# Design review: a nanobody against a rice small heat shock protein

The target is the sHSP domain of the 23.2 kDa heat shock protein of rice (Oryza sativa subsp. japonica). The site comprises two neighbouring stretches of β-strand, their flanking residues and part of the C-terminal tail.

Target sequence: DVAMLSMARVDWRETGDAHEVVVDVPGMRKEDLRVEVEDNRVLRISGERRREETTEQKGGGDHWHREERSYGRFWRQLRLPDNADLDSIAASLDNGVLTVRFRKLAPDQIKGPRVVGIASA

Starting nanobody (VHH): QVQLVETGGGLVQPGGSLRLSCTASGFTISDYYMRWVRQAPGKGLEWLSGINGDIVIITYADSVKGRFTISRDNAKNTLYLQMNSLQPDDTAVYFCAASPAPSFGGDYSSGEPPYWGQGTQVTVSS

This is the structural model for those sequences.
């Protein structure tokens, strides 16, 4: 259930030349995380927070007095501004904090469908 | 000596699937913004999808969202494009391309990717 974990805390700030999206992802590793962007419109950050690798068995040796940690998948979707430069997106993970950064396009660079040319070696 | 070699193209029926591969030499693909681009007969180039970063960052054009999946295998230095639900309009030469990946600090050159493969033909026809 994606909605159950969609409450990951996010800060979003804009500087003179860039946007930064900062997400709390405690206990997650790089390989647990995925960043997706669709055609200049939607940034989707997703991941899975797994329980410890050792499998719990009901009726095993453990007795849980409190079990409150969040596990499972999460998604967070953010609509990007028209001036987001999607070719510049980079991400960093530090101590359970994911930062996604991208530059702004100048006003005259905002345009329609992307077209790329072929360069010869 | 940078080289990109695409494989996996071919003839497929509508609704079918293909997986394209792009093997890179001369650089490490995880350091680069890797892209798939196609050119249909008589058309210009159409950007499709890209992937970069240690924390995987993936982009898709709306035209292929949900049908195409980009991925990479860093150990094999190979980029993939899984194409499902292919339609005749997907008929094109498919290229992989590479440009230096962006990093924090914003150092990033825009424009055409400097490195391209030779392309692999995909034909969707009954």
């Amino acid at each position: 259930d994606v909605a159950m974990l969609s409450m990951a805390r996010v800060d979003w700030r804009e500087t003179g030349d860039a946007h930064e999206v900062v997400v709390d992802v405690p206990g997650m590793r790089k390989e647990d995380l995925r960043v997706e962007v669709e055609d200049n419109r939607v940034l989707r950050i997703s991941g899975e927070r797994r329980r410890e690798e050792t499998t719990e068995q009901k009726g095993g040796g453990d007795h849980w007095h409190r079990e409150e940690r969040s596990y499972g998948r999460f998604w967070r979707q953010l609509r990007l501004p028209d001036n987001a430069d999607l070719d510049s997106i980079a991400a960093s993970l530090d101590n359970g904090v994911l930062t996604v950064r991208f530059r702004k396009l100048a006003p005259d660079q905002i345009k329609g469908p992307r077209v790329v040319g072929i360069a010869s070696a | 000596q940078v080289q990109l070699v695409e494989t996996g193209g071919g003839l497929v029926q509508p609704g079918g699937s293909l997986r394209l591969s792009c093997t890179a030499s001369g650089f490490t693909i995880s350091d680069y913004y890797m892209r798939w681009v196609r050119q249909a007969p008589g058309k210009g180039l159409e950007w499709l999808s890209g992937i970069n970063g240690d924390i995987v960052i993936i982009t898709y054009a709306d035209s292929v969202k949900g049908r195409f999946t980009i991925s990479r295998d860093n150990a094999k230095n190979t980029l993939y494009l899984q194409m499902n639900s292919l339609q005749p309009d997907d008929t094109a030469v498919y290229f992989c391309a590479a440009s230096p990946a962006p990093s924090f600090g914003g150092d990033y050159s825009s424009g055409e990717p400097p490195y391209w493969g030779q392309g692999t033909q995909v034909t969707v026809s009954s």

Numbering is sequential along each chain rather than by an antibody scheme, and residues belong to the binder unless labelled as the target's. At the start, CDR2 and the framework after it pair backbone to backbone with target Val35, Val37 and Asp39. Phe104 in CDR3 lies against target Ala90 to Ser92, and other framework residues meet the tail.

All structures and effects on binding here are computed from a model's assessment of the interface, not measured. Each design is made from, and compared with, the best so far, called the reference.

Design 1. Glycine 105 to aspartate and serine 110 to alanine alter two CDR3 residues with no stable target contact. Predicted binding is improved, and this becomes the reference. Ala110 grazes target Asp87, Asp105 stays free, and the Phe104 backbone gains a hydrogen bond to target Arg101, while Glu112 leaves target Gly117. The loop may settle into a better shape, though neither edit can be credited alone.

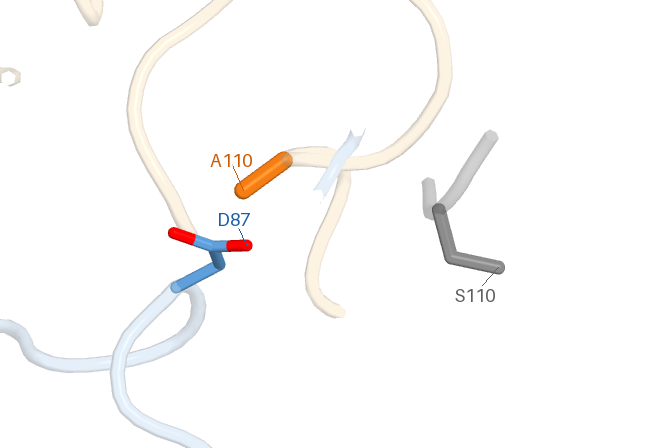
Serine 110 to alanine near target Asp87, with the old binder overlaid on the new pose, the old side chain gray, the new one orange and the target blue. Here and below, any dashes link polar atoms that lie close in one sampled model; the text follows the consensus of the predictions, so the two can differ.

Design 2. Serine 103 to arginine lengthens a CDR3 residue that only brushes target Ala90. The edit is predicted to be helpful and is carried forward. Arginine makes the same faint contact, so the contacts do not explain the gain.

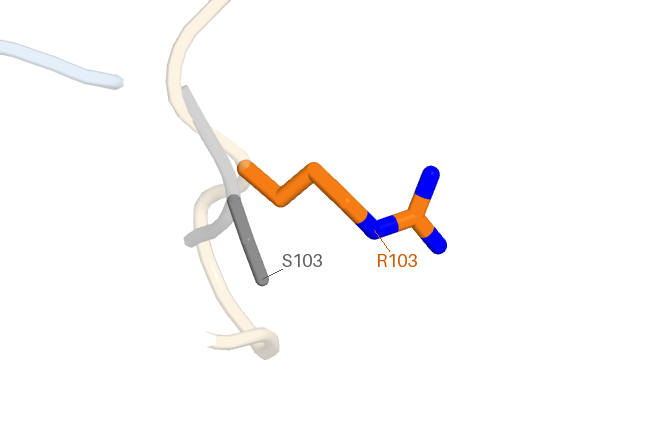
Serine 103 to arginine, with no target residue near enough to draw.

Design 3. Aspartate 54 to methionine comes with isoleucine 55 to valine in CDR2. Asp54 forms a salt bridge with target Lys30, and Ile55 nestles among target Lys30, Leu33, Ala91, Ser92, Leu93 and Leu98. The design is predicted to bind far worse, and the reference stands. The model cannot place the binder reliably. Losing the charge pair, underfilling a largely hydrophobic pocket, or both could be responsible.

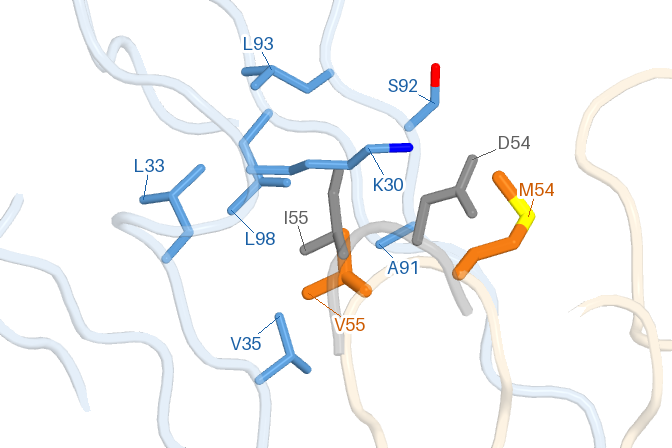
Aspartate 54 to methionine and isoleucine 55 to valine, with target Lys30, Leu33, Leu93 and Leu98.

Design 4. The edits are valine 56 to proline and isoleucine 58 to alanine. Val56 rests on target Arg34 and pairs with the backbone of target Val35, while Ile58 pairs with target Val35 and Val37. Together they are predicted to be very harmful and are dropped. No dependable pose emerges. Proline is the likelier cause, since it lacks the amide hydrogen used in strand pairing.

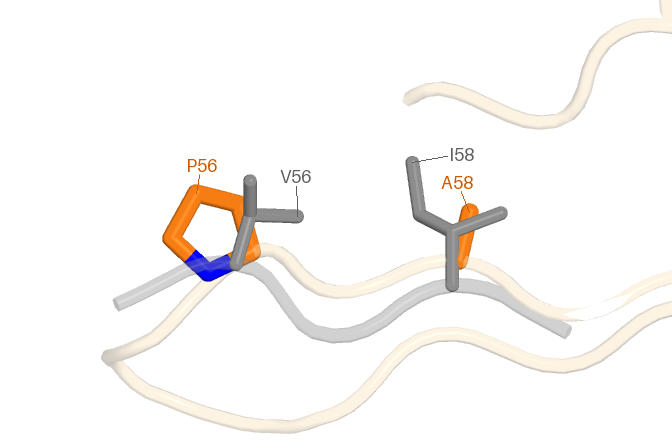
Valine 56 to proline and isoleucine 58 to alanine, with the old binder overlaid on the new pose and no target residue in range.

Design 5. Valine 56 to leucine changes only the residue lying along target Arg34 and Val35. Predicted binding is reduced, so valine stays. Leucine keeps both contacts, but amid small gains elsewhere, Ile55 loses target Leu33 and Leu45 loses target Ile118. A β-branched side chain such as valine may hold this strand in shape better.

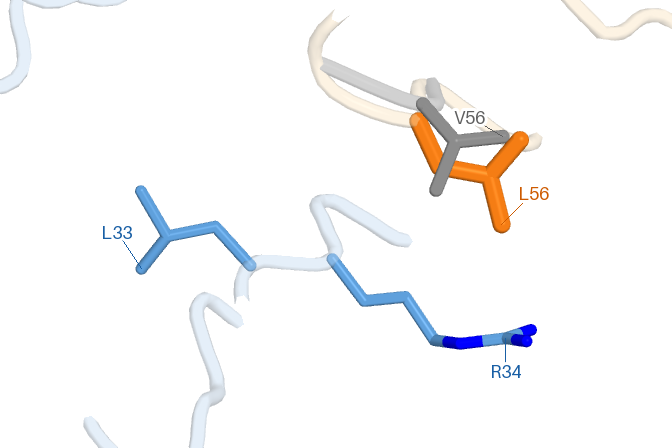
Valine 56 to leucine beside target Leu33 and Arg34.

Design 6. This design combines valine 56 to isoleucine, isoleucine 58 to alanine and glutamate 112 to threonine. The first two positions pair with the target strand, and Glu112 touches target Gly117 in the current reference. The set is predicted to be neutral and is not kept. The pose shifts and Thr112 skims target Ser120, yet the backbone bonds at 56 and 58 survive. That points further to proline as the problem in design 4.

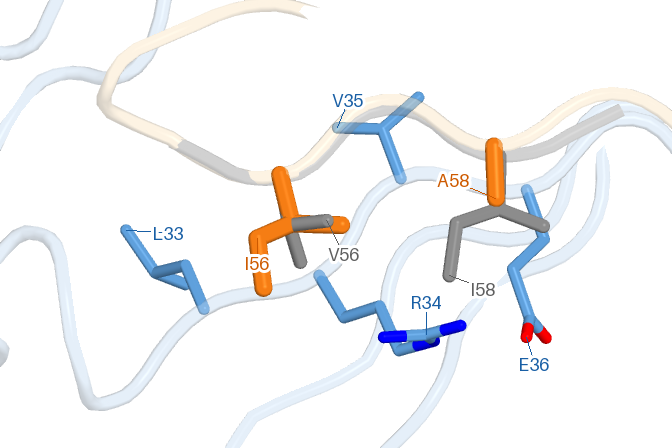
Valine 56 to isoleucine and isoleucine 58 to alanine along target Leu33 to Glu36.

Design 7. Serine 30 to glycine in CDR1 joins tyrosine 108 to glycine and proline 114 to lysine in CDR3. Only Tyr108 has a steady contact, with target Arg103. The combination is predicted to be slightly beneficial and becomes the reference. Gly108 hardly reaches target Ser88 and Arg103, but Ser109 settles on target Asp87, Tyr60 gains a backbone bond with target Asp39, and Lys65 a salt bridge with target Glu38. A more flexible CDR3 may help, though no edit is isolated.

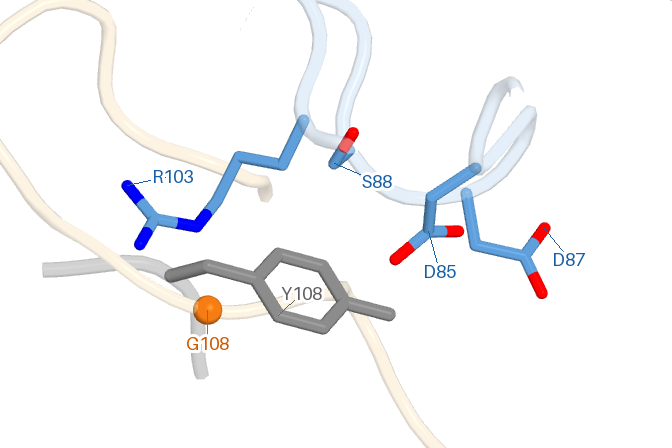
Tyrosine 108 to glycine, with target Asp85, Asp87, Ser88 and Arg103.

Design 8. Isoleucine 58 to threonine, glutamate 112 to aspartate and lysine 114 to proline are made together. Ile58 pairs with the target strand, Glu112 meets target Gly117, and Lys114 has no lasting partner. Predicted binding is essentially unchanged, and the reference stays. Thr58 keeps the pairing, Asp112 hydrogen-bonds to the backbone of target Gly117, and both Asp112 and Pro114 reach target Ala119. Losses, including the Tyr60 bond to target Val37, may offset these gains.

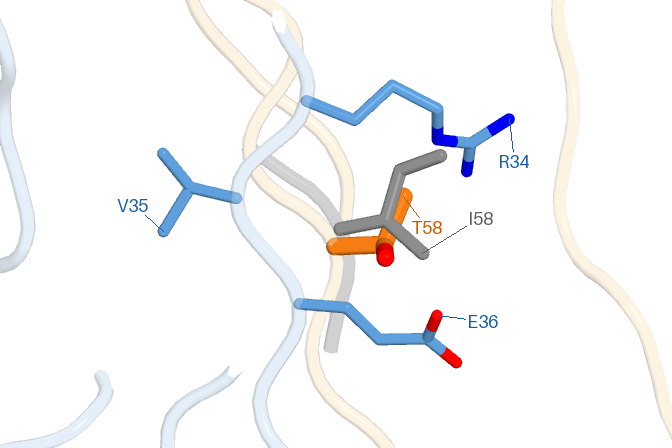
Isoleucine 58 to threonine opposite target Arg34, Val35 and Glu36.

Design 9. Proline 100 to glutamate puts a charge at a CDR3 position with no steady target contact. It is predicted to be harmless but is not adopted. Glu100 also finds no partner, which probably explains the indifference, and a few contacts elsewhere are exchanged.

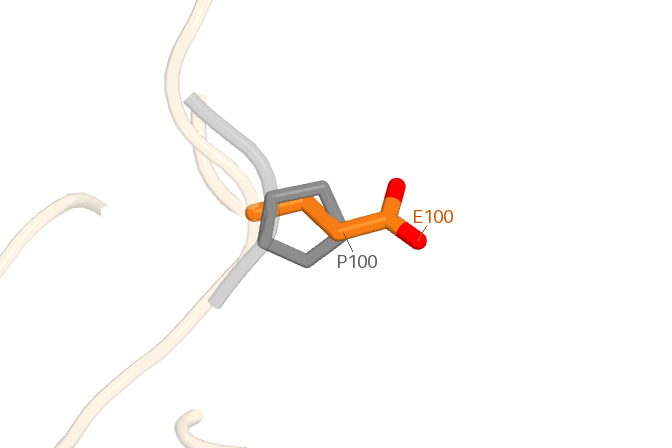
Proline 100 to glutamate, with no target residue close enough to show.

Design 10. Isoleucine 58 to glutamate is paired with proline 113 to methionine. Ile58 bonds to the backbone of target Val35 and Val37, and Pro113 leans on target Val116. Predicted binding is sharply reduced, and both edits are discarded. The model finds no convincing arrangement. Glutamate might be repelled by nearby target Glu36, or CDR3 might need the rigidity of Pro113.

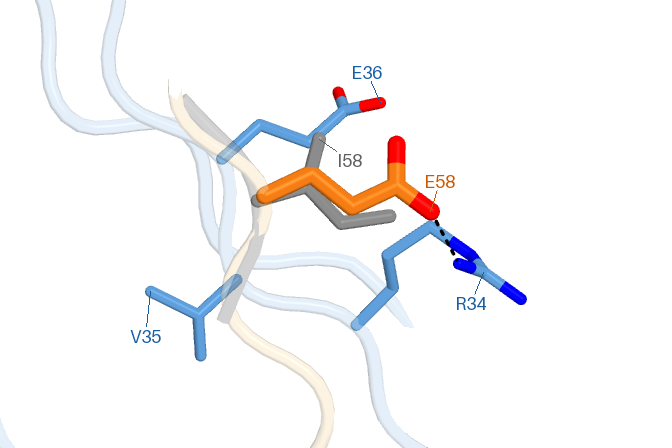
Isoleucine 58 to glutamate, with target Arg34, Val35 and Glu36.

Design 11. Glutamate 112 to aspartate, now alone, shortens the side chain touching target Gly117. The edit is predicted to be neutral and is not retained. As in design 8, aspartate bonds to the backbone of target Gly117 and reaches target Ala119, while here Ser109 loses its packing against target Asp87. An extra hydrogen bond to the tail may do little more than replace one to water.

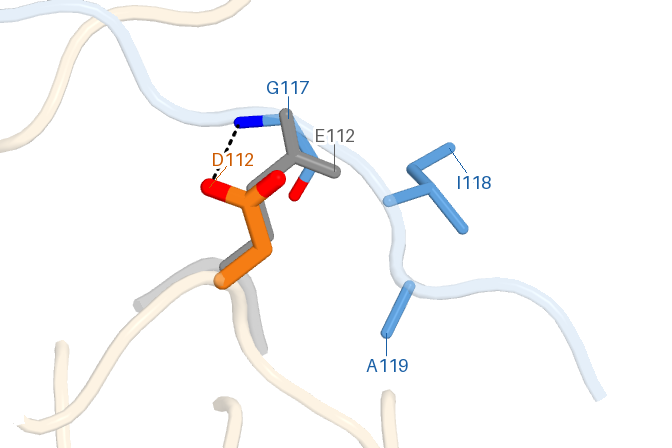
Glutamate 112 to aspartate beside target Gly117, Ile118 and Ala119.

Design 12. Isoleucine 58 to alanine, by itself, trims a residue whose backbone pairs with target Val35 and Val37. Predicted binding is about the same, leaving the reference in place. Both bonds persist, and Tyr60 gains contacts with target Arg34 and Glu36 as several tail contacts lapse. The backbone appears to do the work at this position.

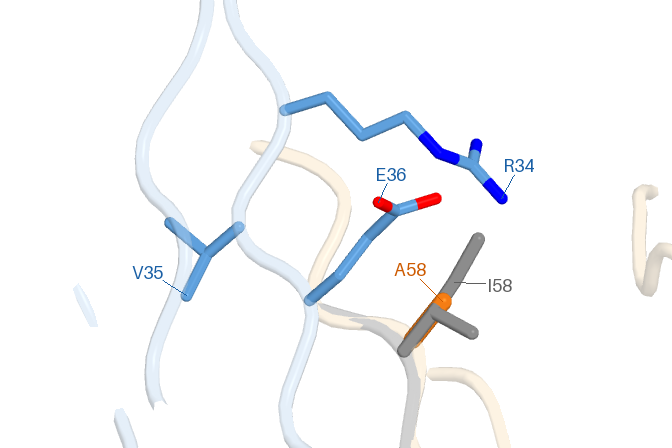
Isoleucine 58 to alanine across from target Arg34, Val35 and Glu36.

Design 13. Valine 56 to isoleucine accompanies aspartate 107 to serine. Val56 contacts target Arg34 and Val35, while Asp107 only grazes target Arg103. The pair is predicted to be harmless and is not carried forward. Ile56 keeps its backbone bond but leaves target Arg34, and Ser107 remains marginal. Tolerance of isoleucine, unlike leucine, fits a preference for β-branching at 56.

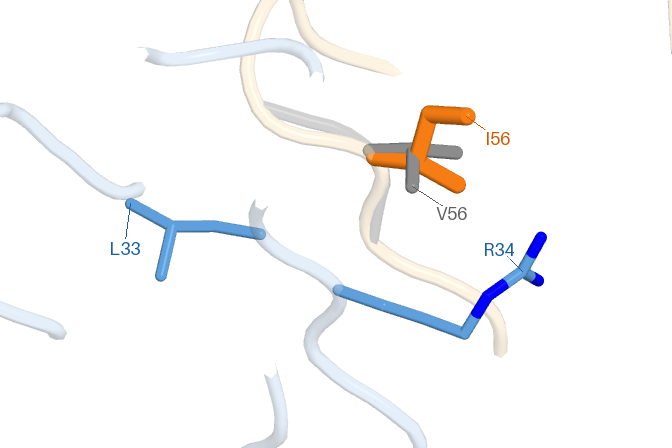
Valine 56 to isoleucine near target Leu33 and Arg34.

Design 14. Tyrosine 33 to glutamine in CDR1 comes with isoleucine 57 to methionine in CDR2. Tyr33 hydrogen-bonds to target Asp87 and Arg114, and Ile57 sits against target Val35, Ile89 and Ala90. The edits are predicted to be strongly deleterious and are rejected. Gln33 makes no stable contact, Met57 loses target Ala90, and the Asp54 salt bridge disappears. Glutamine may lack the reach, and methionine the shape, but their effects cannot be separated.

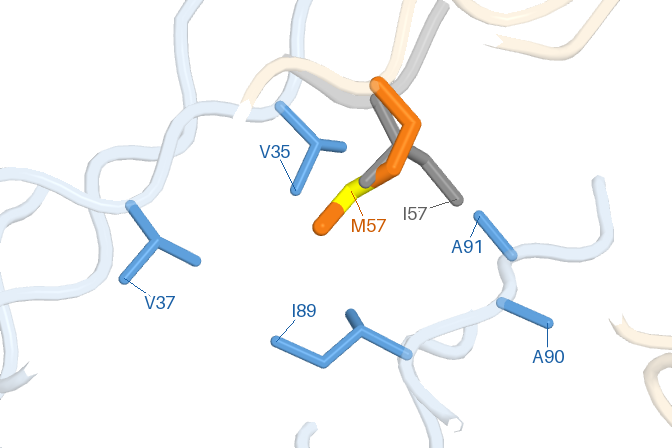
Isoleucine 57 to methionine among target Val35, Val37, Ile89, Ala90 and Ala91.

Design 15. The edits are valine 56 to phenylalanine, isoleucine 58 to tryptophan and phenylalanine 104 to glutamate. The first two lie in the paired strand, while Phe104 covers target Ala90, Ala91, Ser92, Thr99 and Arg101. This design is predicted to bind much worse and is set aside. Its placement is too uncertain to read contacts from. Two aromatics may crowd the strand, or glutamate may be a poor substitute for the broad nonpolar ring at 104.

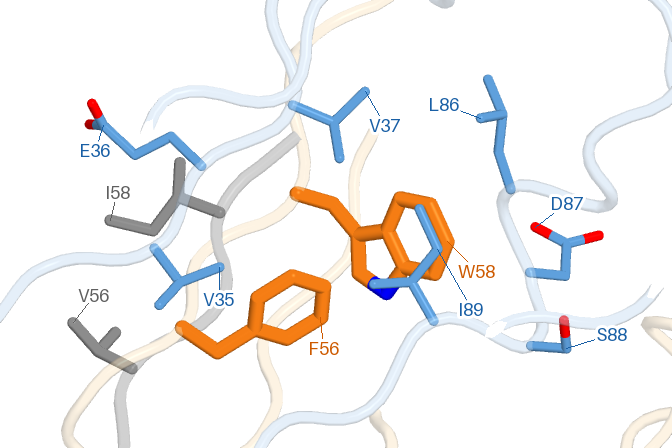
Valine 56 to phenylalanine and isoleucine 58 to tryptophan, with target Val35 to Val37 and Leu86 to Ile89.

Design 16. Isoleucine 58 to leucine joins glycine 106 to glutamate and aspartate 107 to serine. Ile58 supplies strand pairing, Gly106 has no steady contact, and Asp107 brushes target Arg103. Predicted binding is effectively unchanged, so the reference holds. Leu58 retains the pairing and adds packing against target Arg34 and Glu36, while the loop edits stay peripheral. Extra side-chain contact at 58 seems to bring little.

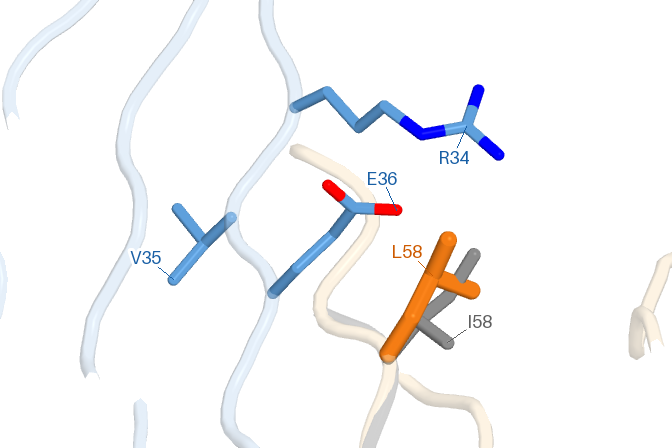
Isoleucine 58 to leucine alongside target Arg34, Val35 and Glu36.

Design 17. Proline 102 to phenylalanine enlarges a CDR3 residue resting on target Ser88. The edit is predicted to be very harmful, and proline stays. Phe102 touches more of the target, from Asp87 to Ala90, but Tyr60 loses its backbone bond with target Val37 and the tail contacts rearrange. The ring may wedge the binder out of position, or the loop may miss proline's constraint.

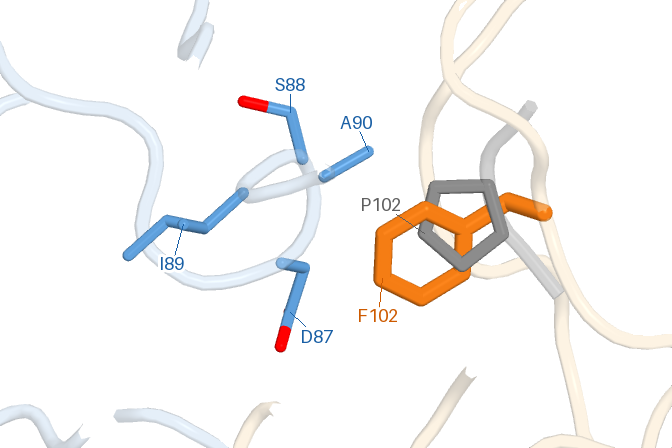
Proline 102 to phenylalanine, with target Asp87 to Ala90.

Design 18. Asparagine 52 to tryptophan, proline 102 to histidine and glycine 108 to tryptophan all add bulk. Pro102 rests on target Ser88, Asn52 skims target Ile89, and Gly108 skims target Ser88 and Arg103. Predicted binding is slightly reduced, and none is kept. Trp52 and His102 hydrogen-bond to the backbone of target Ile89 and Asp87 respectively, and Trp108 spreads over target Ala18, Ser88 and Arg101 to Arg103. However, Tyr60 loses its bonds with target Val37 and Asp39, which may outweigh the added contact.

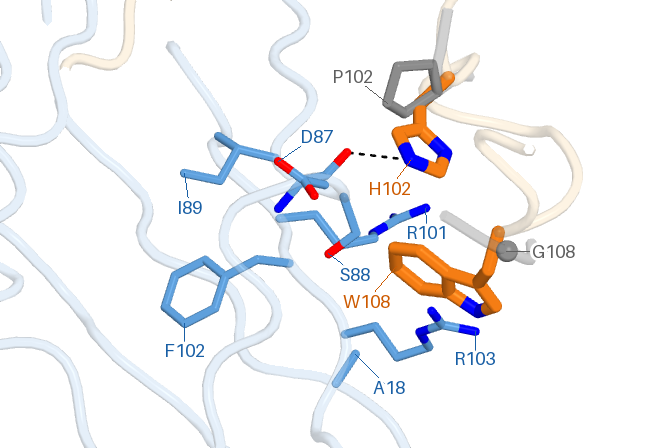
Proline 102 to histidine and glycine 108 to tryptophan, with target Ala18, Asp87 to Ile89 and Arg101 to Arg103.

The best overall is design 7, which carries Gly30, Arg103, Asp105, Gly108, Ala110 and Lys114. It is predicted to bind far better than the start, with moderate confidence in the modelled interface.

Final sequence: QVQLVETGGGLVQPGGSLRLSCTASGFTIGDYYMRWVRQAPGKGLEWLSGINGDIVIITYADSVKGRFTISRDNAKNTLYLQMNSLQPDDTAVYFCAASPAPRFDGDGSAGEPKYWGQGTQVTVSS

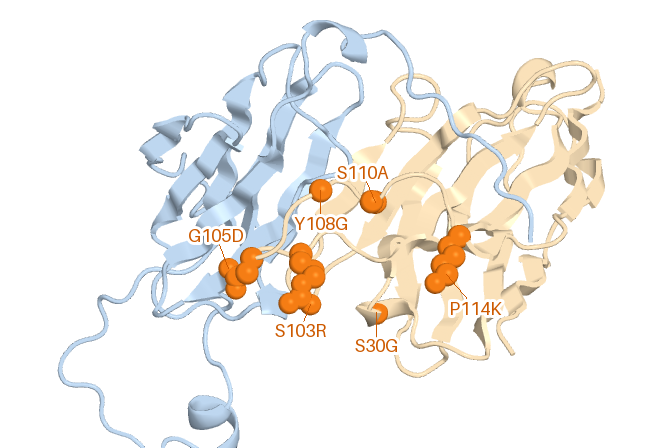
The final complex, with the target pale blue, the binder pale orange and side chains that differ from the start as orange spheres.

The predictions favor a binder that pairs its backbone with target Val35, Val37 and Asp39 through positions 56, 58 and 60. Position 56 does best with β-branched valine or isoleucine, whereas 58 accepts isoleucine, alanine, threonine or leucine. Beside this strand, the favored designs keep hydrophobic Ile55 and Ile57, acidic Asp54 facing target Lys30, Tyr33 within hydrogen-bonding reach of target Asp87, compact Pro102 and aromatic Phe104. Apart from Pro102, the evidence for these side chains comes from combined edits. Nonpolar Val37, Leu45, Trp47 and Trp116 hold the target's tail in the model, though no design tests them.

The predicted gains come from edits at the margins of the interface, mostly in CDR3, with this core left intact. The predictions argue against leucine at 56 and phenylalanine at 102 and, less directly, against proline, glutamate or large aromatics in the paired strand. Added bulk is best avoided wherever it costs backbone pairing, even if it touches more of the target.